Student: The target is a DUF4183 domain-containing protein from Paenibacillus, possibly just one domain of it, and the binder is a nanobody.

Target sequence: MVGGVIHIRARASLDLTSCKPEKKKKRKSTKAEYVSKTCFFYAISDGDKRCYTEADRTKGYGVQSIPDPETVTFTQVFINGVLQPSTLYRINKGEIIIISKDVPDKGVPIIVQSIRIYKRRLGRG

Starting nanobody: QVQLVESGGALVQPGGSLRLSCAASGFPISEYDGRWYRQAPGKEREWVAGMDEEDLETSYEDSVKGRFTISRDDARNTVYLQMNSLKPEDTAVYYCNVEGFFEYWGQGTQVTVSS

Computed backbone of the complex, before any changes:
């Protein structure tokens, strides 16, 4: 008895049985002029707290921080997966303060995404 | 604790070789572009060598090309600068720099090339 063709869809085995897998094009050797780097902070709302510091991070997701907003290109905040208008929070180095009328419900994830975009400098004399 | 620490600077004779090390702790060096700079007395700090974090492409300042080699060891979380055929004009404080989401600098290590 042959088992099913695909029982699970791990990301590495997404489409093993399709007609023809898409062939990878040879990677172009030219590098982009700009580089984008991302830093995350993850926390879970307790239903009451408005100020979250780096000590409040949800463990297990690697290196996390809330950088000084003046050192990054922009910051995005997601609450329960929904991008928040910047008027509903304040970011300082190492902390986020929720200033919306209501606090997030207990158990709701809070994600701060900080993005730094800079001009590639490799190869400069 | 985030640290970037250079070592390996020494006094050597012309024609000699040195290997500088730049050990990172508190963050994975593989996520950062690696670079070496140097500053001779009375001069501005100048770029010497660089390595792109993604494809490991390397580049060098013209005066060190063919003599110096930048490399990275992810298991040791360290960037290296192999310096061969050293000349008196290579005398300087050498600085490790890494850039990614953050930018970090080492404190420097002295290289002196002299008879």
């Amino acid at each position: 008895m042959v088992g099913g063709v695909i029982h699970i869809r791990a990301r590495a085995s997404l489409d093993l049985t399709s007609c023809k897998p898409e062939k990878k094009k040879k990677r172009k050797s030219t590098k982009a002029e700009y580089v984008s780097k991302t830093c995350f902070f993850y926390a879970i709302s307790d239903g009451d707290k408005r100020c979250y510091t780096e000590a409040d991070r949800t463990k297990g997701y690697g290196v996390q921080s809330i950088p000084d907003p003046e050192t990054v290109t922009f910051t995005q905040v997601f609450i329960n997966g929904v991008l928040q208008p910047s008027t509903l929070y304040r970011i300082n180095k190492g902390e986020i303060i929720i200033i919306s009328k209501d606090v997030p419900d207990k158990g709701v994830p809070i994600i701060v995404q900080s993005i730094r975009i800079y001009k590639r400098r490799l190869g400069r004399g | 604790q985030v640290q970037l620490v250079e070592s390996g600077g020494a006094l050597v004779q012309p024609g000699g070789s040195l290997r500088l090390s730049c050990a990172a702790s508190g963050f994975p060096i593989s996520e950062y572009d690696g670079r070496w700079y140097r500053q001779a007395p009375g001069k501005e700090r100048e770029w010497v060598a660089g390595m792109d974090e993604e494809d490991l492409e390397t580049s060098y300042e013209d005066s060190v090309k063919g003599r110096f080699t930048i490399s990275r060891d992810d298991a040791r979380n360290t960037v290296y600068l192999q310096m061969n055929s050293l000349k008196p004009e290579d005398t300087a404080v050498y600085y490790c720099n890494v850039e990614g989401f953050f930018e970090y600098w080492g404190q420097g290590t002295q290289v002196t090339v002299s008879s």

Where does the nanobody sit?

Tutor: It covers target strands carrying K37 to C39 and R116, the loop around P67, and the arginine-rich tail from R120 onward. Numbering runs sequentially along each chain, not by an antibody scheme. All structures and binding effects here are computed, and only experiments could confirm them.

Student: What does R35Y do in the binder's CDR1?

Tutor: Predicted affinity is essentially unchanged. Arginine lies against target R121, positive beside positive. Tyrosine keeps the contact without that repulsion, and binder N97 gains a hydrogen bond to R121, yet no net benefit appears. The starting design remains the incumbent, the best so far.

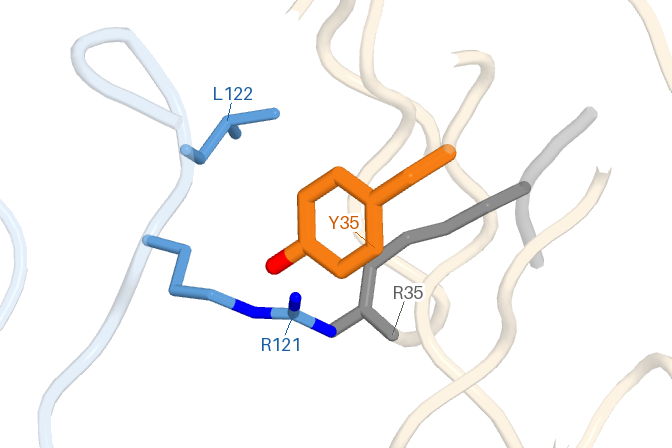
R35Y beside target R121 and L122, with the old side chain gray, the new one orange and target residues blue. Dashes in these pictures mark polar contacts in a single prediction; the text goes by what most predictions agree on, which may be fewer bonds.

Student: What about D52K in CDR2 with F101S in CDR3?

Tutor: The modelled interaction gets weaker. D52 forms salt bridges with target K31 and R120, while F101 fills a patch including target K37, T38, C39, P67 and V72. The variant cannot be placed reliably, so its contacts are unknown and neither edit can be singled out.

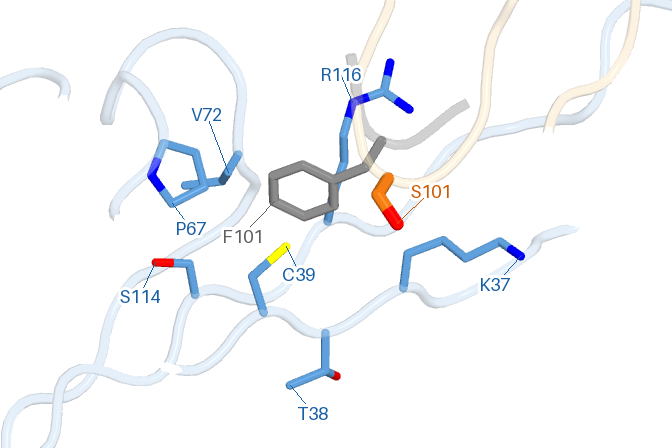
F101S with target K37, C39, P67 and V72.

Student: And D33K with F102H?

Tutor: That pair is a predicted loss. In the incumbent, D33 in CDR1 grazes target Y118 and F102 in CDR3 rests on target P67. The new arrangement is uncertain. A lysine may be unwelcome near the basic tail, but the histidine could also contribute.

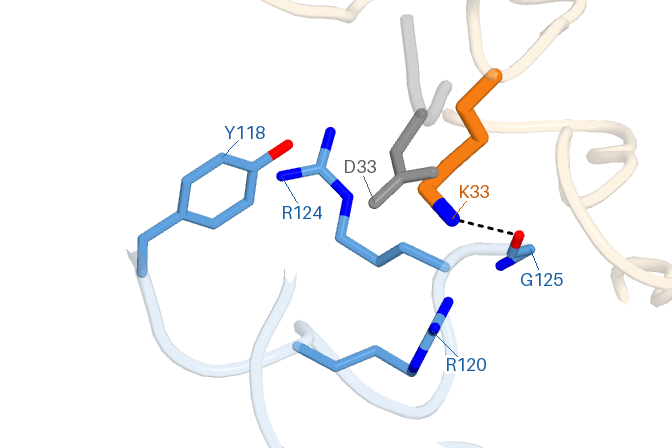
D33K near target Y118, R120 and R124.

Student: How does F102N fare?

Tutor: Predicted binding holds level. Asparagine gives up the ring's contact with target P67 and only brushes R116, while binder S59 loses its hydrogen bond to the backbone of target G123. Neither contact seems essential here.

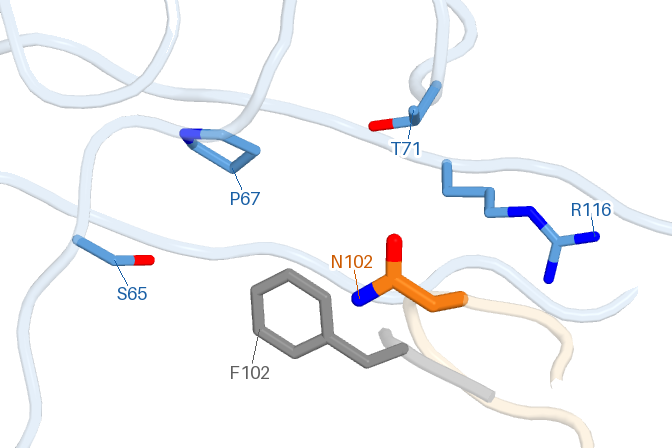
F102N with target S65, P67 and R116.

Student: What happens with E99I and F101T, both in CDR3?

Tutor: This variant is predicted to bind far more weakly, and no dependable binding mode emerges. E99 forms salt bridges with target R116 and R121 and leans on Y118. Isoleucine cannot pair with those charges, and threonine is much smaller than F101, so either edit could be costly.

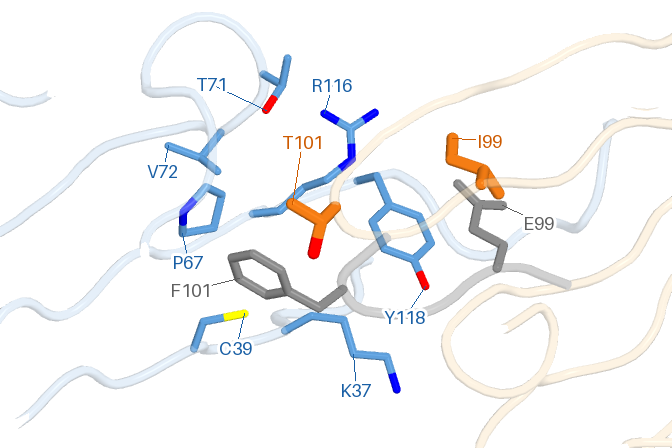
F101T and E99I with target K37, C39, R116 and Y118.

Student: And E99I with G50K in CDR2?

Tutor: The predicted loss is large, with the binder's position unresolved. Besides removing E99's charge, this puts a long, positive side chain where glycine just reaches target L122. Crowding and lost salt bridges are both plausible causes.

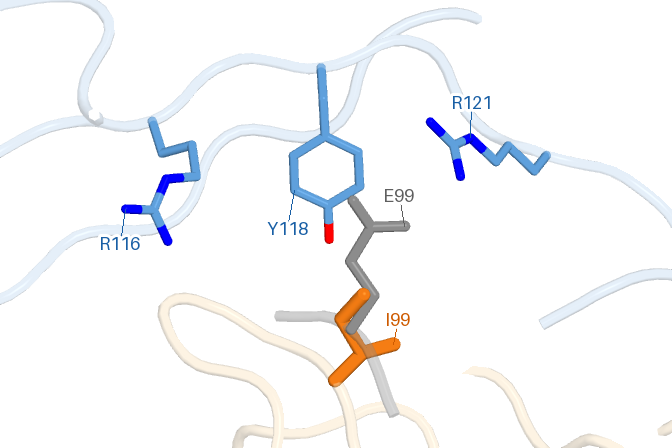
E99I with target R116, Y118 and R121.

Student: What does E53D do in CDR2?

Tutor: Predicted affinity stays about the same. The shorter acid still forms the salt bridge to target K37, suggesting that either length serves. Binder S59's bond to target G123 drops out without evident cost.

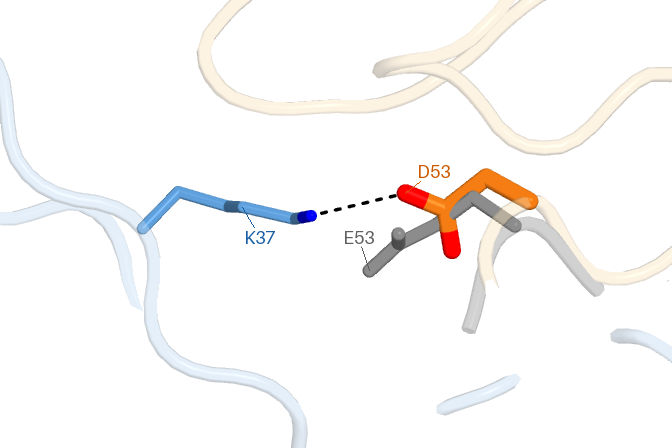
E53D beside target K37.

Student: What about S59P in CDR2 with F101S?

Tutor: The modelled interaction gets much weaker, and the complex has no trustworthy arrangement. Proline lacks the hydroxyl that S59 offers the backbone of target G123, and it constrains the binder's own backbone. Serine at 101 removes the ring from its broad patch. Their shares cannot be separated.

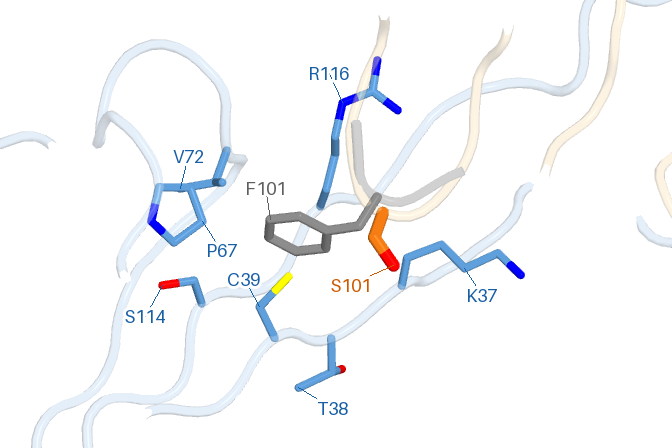
F101S with target T38, C39, V72 and S114.

Student: How does E57Q fare in CDR2?

Tutor: It is computed to be neutral. The salt bridge to target K31 becomes a hydrogen bond, and binder S59 again lets go of target G123. A charge at 57 appears dispensable.

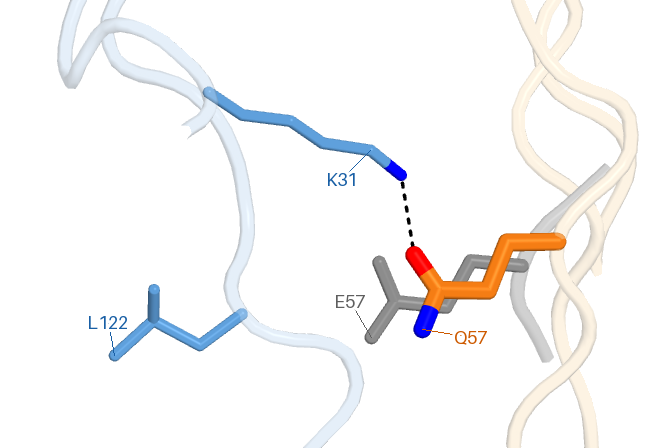
E57Q with target K31 and L122.

Student: And F101T alone?

Tutor: Predicted affinity is far lower. Phenylalanine spans target K37 to C39 and S114 to R116, and reaches P67 and V72. The variant's placement is uncertain, but a short, branched, polar side chain probably cannot cover that surface. This edit suffices for a large predicted loss without E99I.

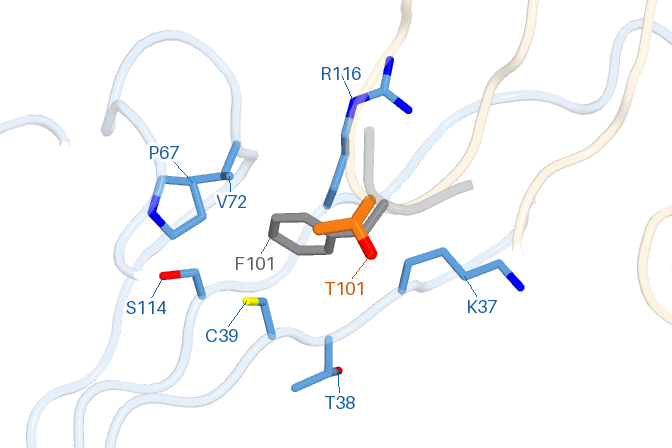
F101T with target K37, C39, P67 and R116.

Student: What does N97D do in CDR3?

Tutor: It is computed to be strongly unfavorable. N97 makes only glancing contact with target R121, and the variant yields no reliable structure for the complex. An acid near an arginine looks attractive, and the contacts do not explain the result.

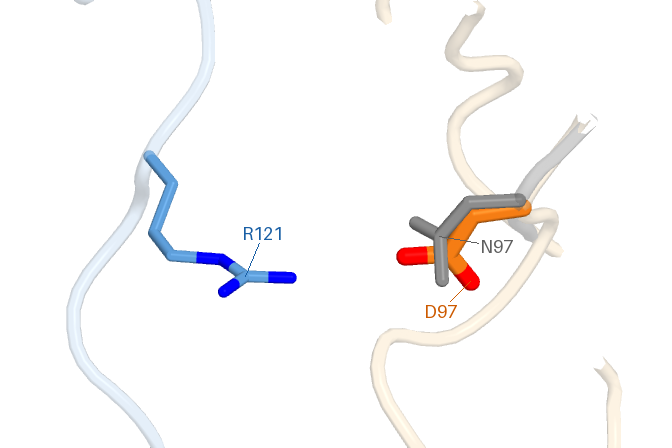
N97D near target R121, with the variant laid onto the earlier design's pose.

Student: And D52K alone?

Tutor: The modelled interaction gets stronger, making this the new incumbent. Aspartate pairs with target K31 and R120. Lysine instead pairs with target E33 and lies along R120 and L122, despite sharing R120's charge. Binder D33 gains a salt bridge to R120.

These gains apparently outweigh the costs: binder D55 and E57 lose their bridges to K31, S59 loses its bond to G123, and binder E54 now sits near the like-charged E33. The result also casts suspicion on F101S in the earlier pairing.

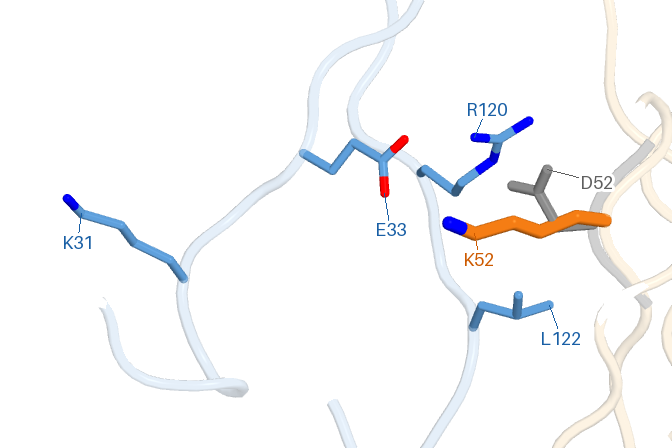
D52K with target K31, E33, R120 and L122.

Student: What happens with R35Y and F102Y?

Tutor: Together they give a predicted gain, and both join K52 in the incumbent. Y35 keeps the contact and backbone hydrogen bond that R35 now makes with target R121, without the repulsion. Binder N97 and framework Y37 gain hydrogen bonds to R121. Y102 trades firm contact with target P67 for light touches on S65, P67, T71 and R116.

R35Y alone makes no predicted difference in the starting design, so the benefit could come from F102Y, the combination or the K52 background.

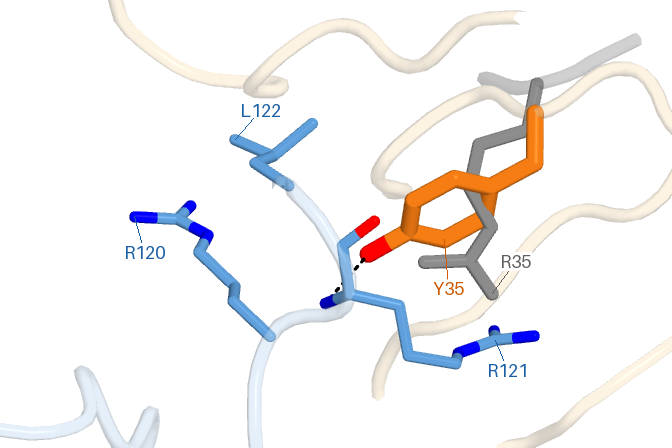
R35Y with target R120, R121 and L122.

Student: What about F101M?

Tutor: This variant is predicted to bind more tightly and becomes the incumbent. Methionine keeps target K37, T38, C39 and S114 but releases P67, V72, I115 and R116. Binder Y102 settles against P67 and hydrogen bonds to target S65. Perhaps methionine is long and nonpolar enough to cover the strands, unlike threonine, while leaving its neighbor more room than phenylalanine does.

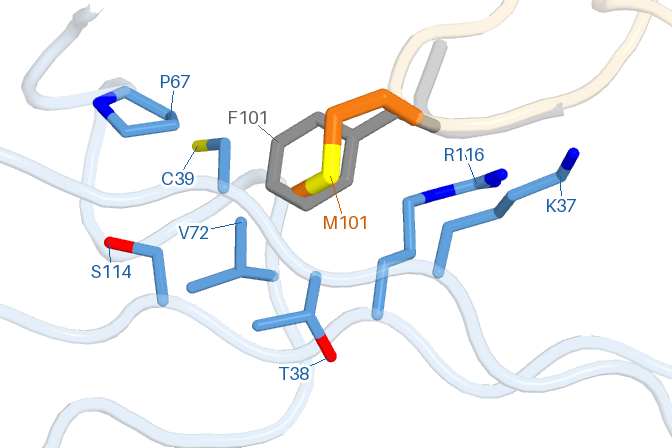
F101M with target K37, C39, P67 and S114.

Student: And E53D with E54Q in CDR2?

Tutor: Predicted affinity hardly moves, so neither is kept. D53 retains target K37 and adds a salt bridge to R120. Q54 has no lasting target contact, shedding both E54's bridge to R120 and its repulsion from target E33. Binder M101 also reaches target R116. The exchanges seem to balance.

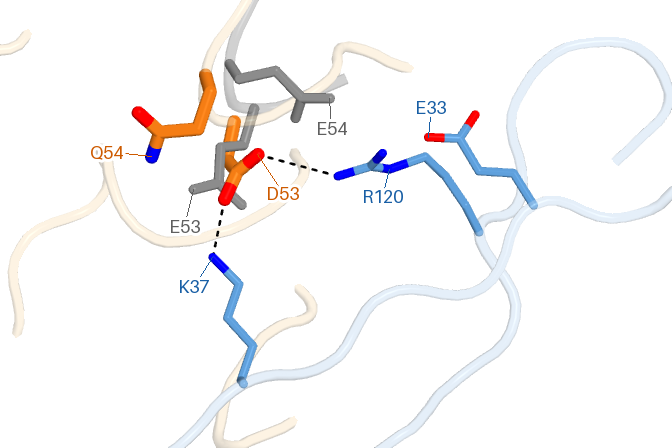
E53D and E54Q with target E33, K37 and R120.

Student: How does S59D fare?

Tutor: There is no clear predicted gain or loss, and the incumbent stays. Serine now hydrogen bonds to the backbone of target L122, whereas aspartate rests against L122 and bonds to the backbone of G123. One backbone partner seems as good as the other.

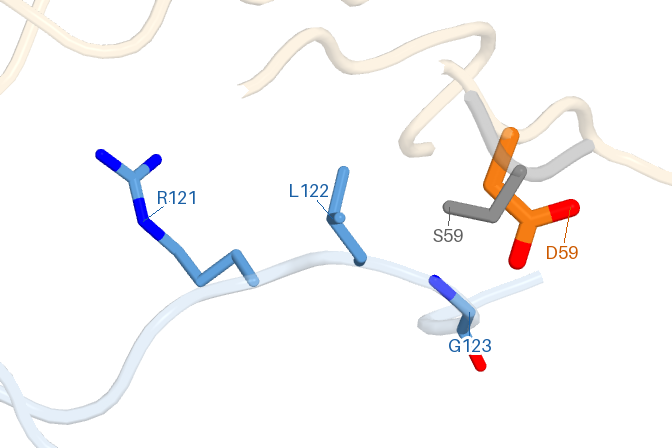
S59D with target R121, L122 and G123.

Student: What do E99V and Y102V do?

Tutor: Predicted affinity is lower, so both are dropped. V99 keeps its contact and backbone hydrogen bond with target Y118 but loses the salt bridges to R116 and R121. V102 gives up target S65 and P67 and merely skims R116. Binder M101 spreads onto target V72, I115 and R116, apparently without compensating. Either valine could be responsible.

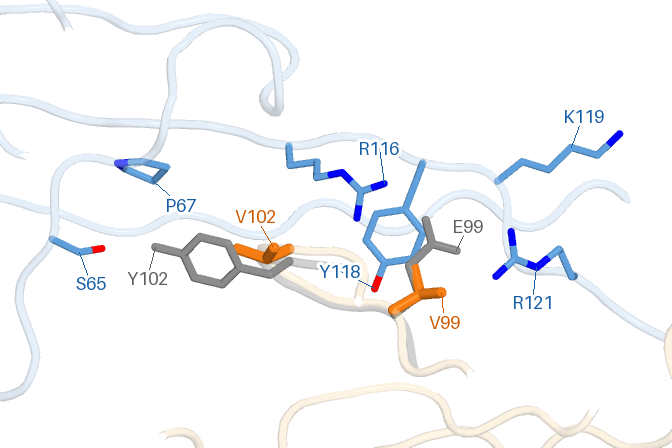
E99V and Y102V with target S65, P67, R116, Y118 and R121.

Student: Which design comes out best overall?

Tutor: The one carrying R35Y, D52K, F101M and F102Y. Its predicted binding is far stronger than the starting design's, though the modelled interface is only moderately certain.

Final nanobody: QVQLVESGGALVQPGGSLRLSCAASGFPISEYDGYWYRQAPGKEREWVAGMKEEDLETSYEDSVKGRFTISRDDARNTVYLQMNSLKPEDTAVYYCNVEGMYEYWGQGTQVTVSS

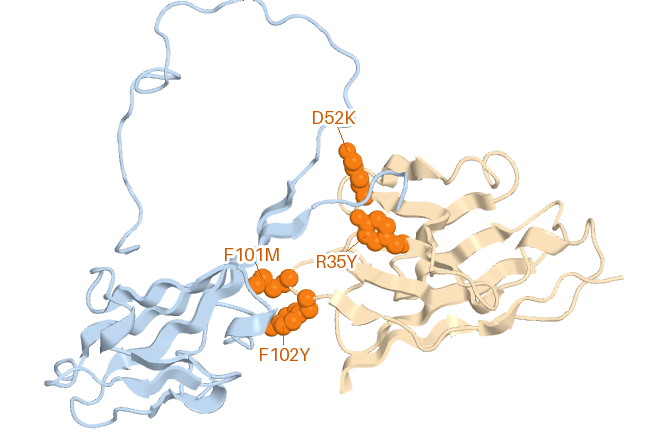
The final complex, with the target pale blue, the binder pale orange and side chains that differ from the start as orange spheres.

Student: So what does this target want from a binder?

Tutor: The predictions favor a long, nonpolar side chain at binder position 101 against target K37 to C39, with methionine ahead of phenylalanine. They favor lysine at 52, reaching target E33, with binder D33 meeting R120 and either acid at 53 meeting K37. Target R121 is well served by neutral hydrogen-bonding partners, binder Y35, Y37 and N97, alongside the acids E99 and E103. Tyrosine at 102 suits target S65 and P67 once methionine is beside it, while 57 and 59 tolerate the modest polar edits tried.

The predictions argue against threonine at 101, probably serine there too, and aspartate at 97. Replacing E99 with a nonpolar residue also looks risky, although that evidence comes only from paired edits. Although the site is basic, the modelled preference is for each charge to face a suitable partner, and simply adding acids brings no predicted gain.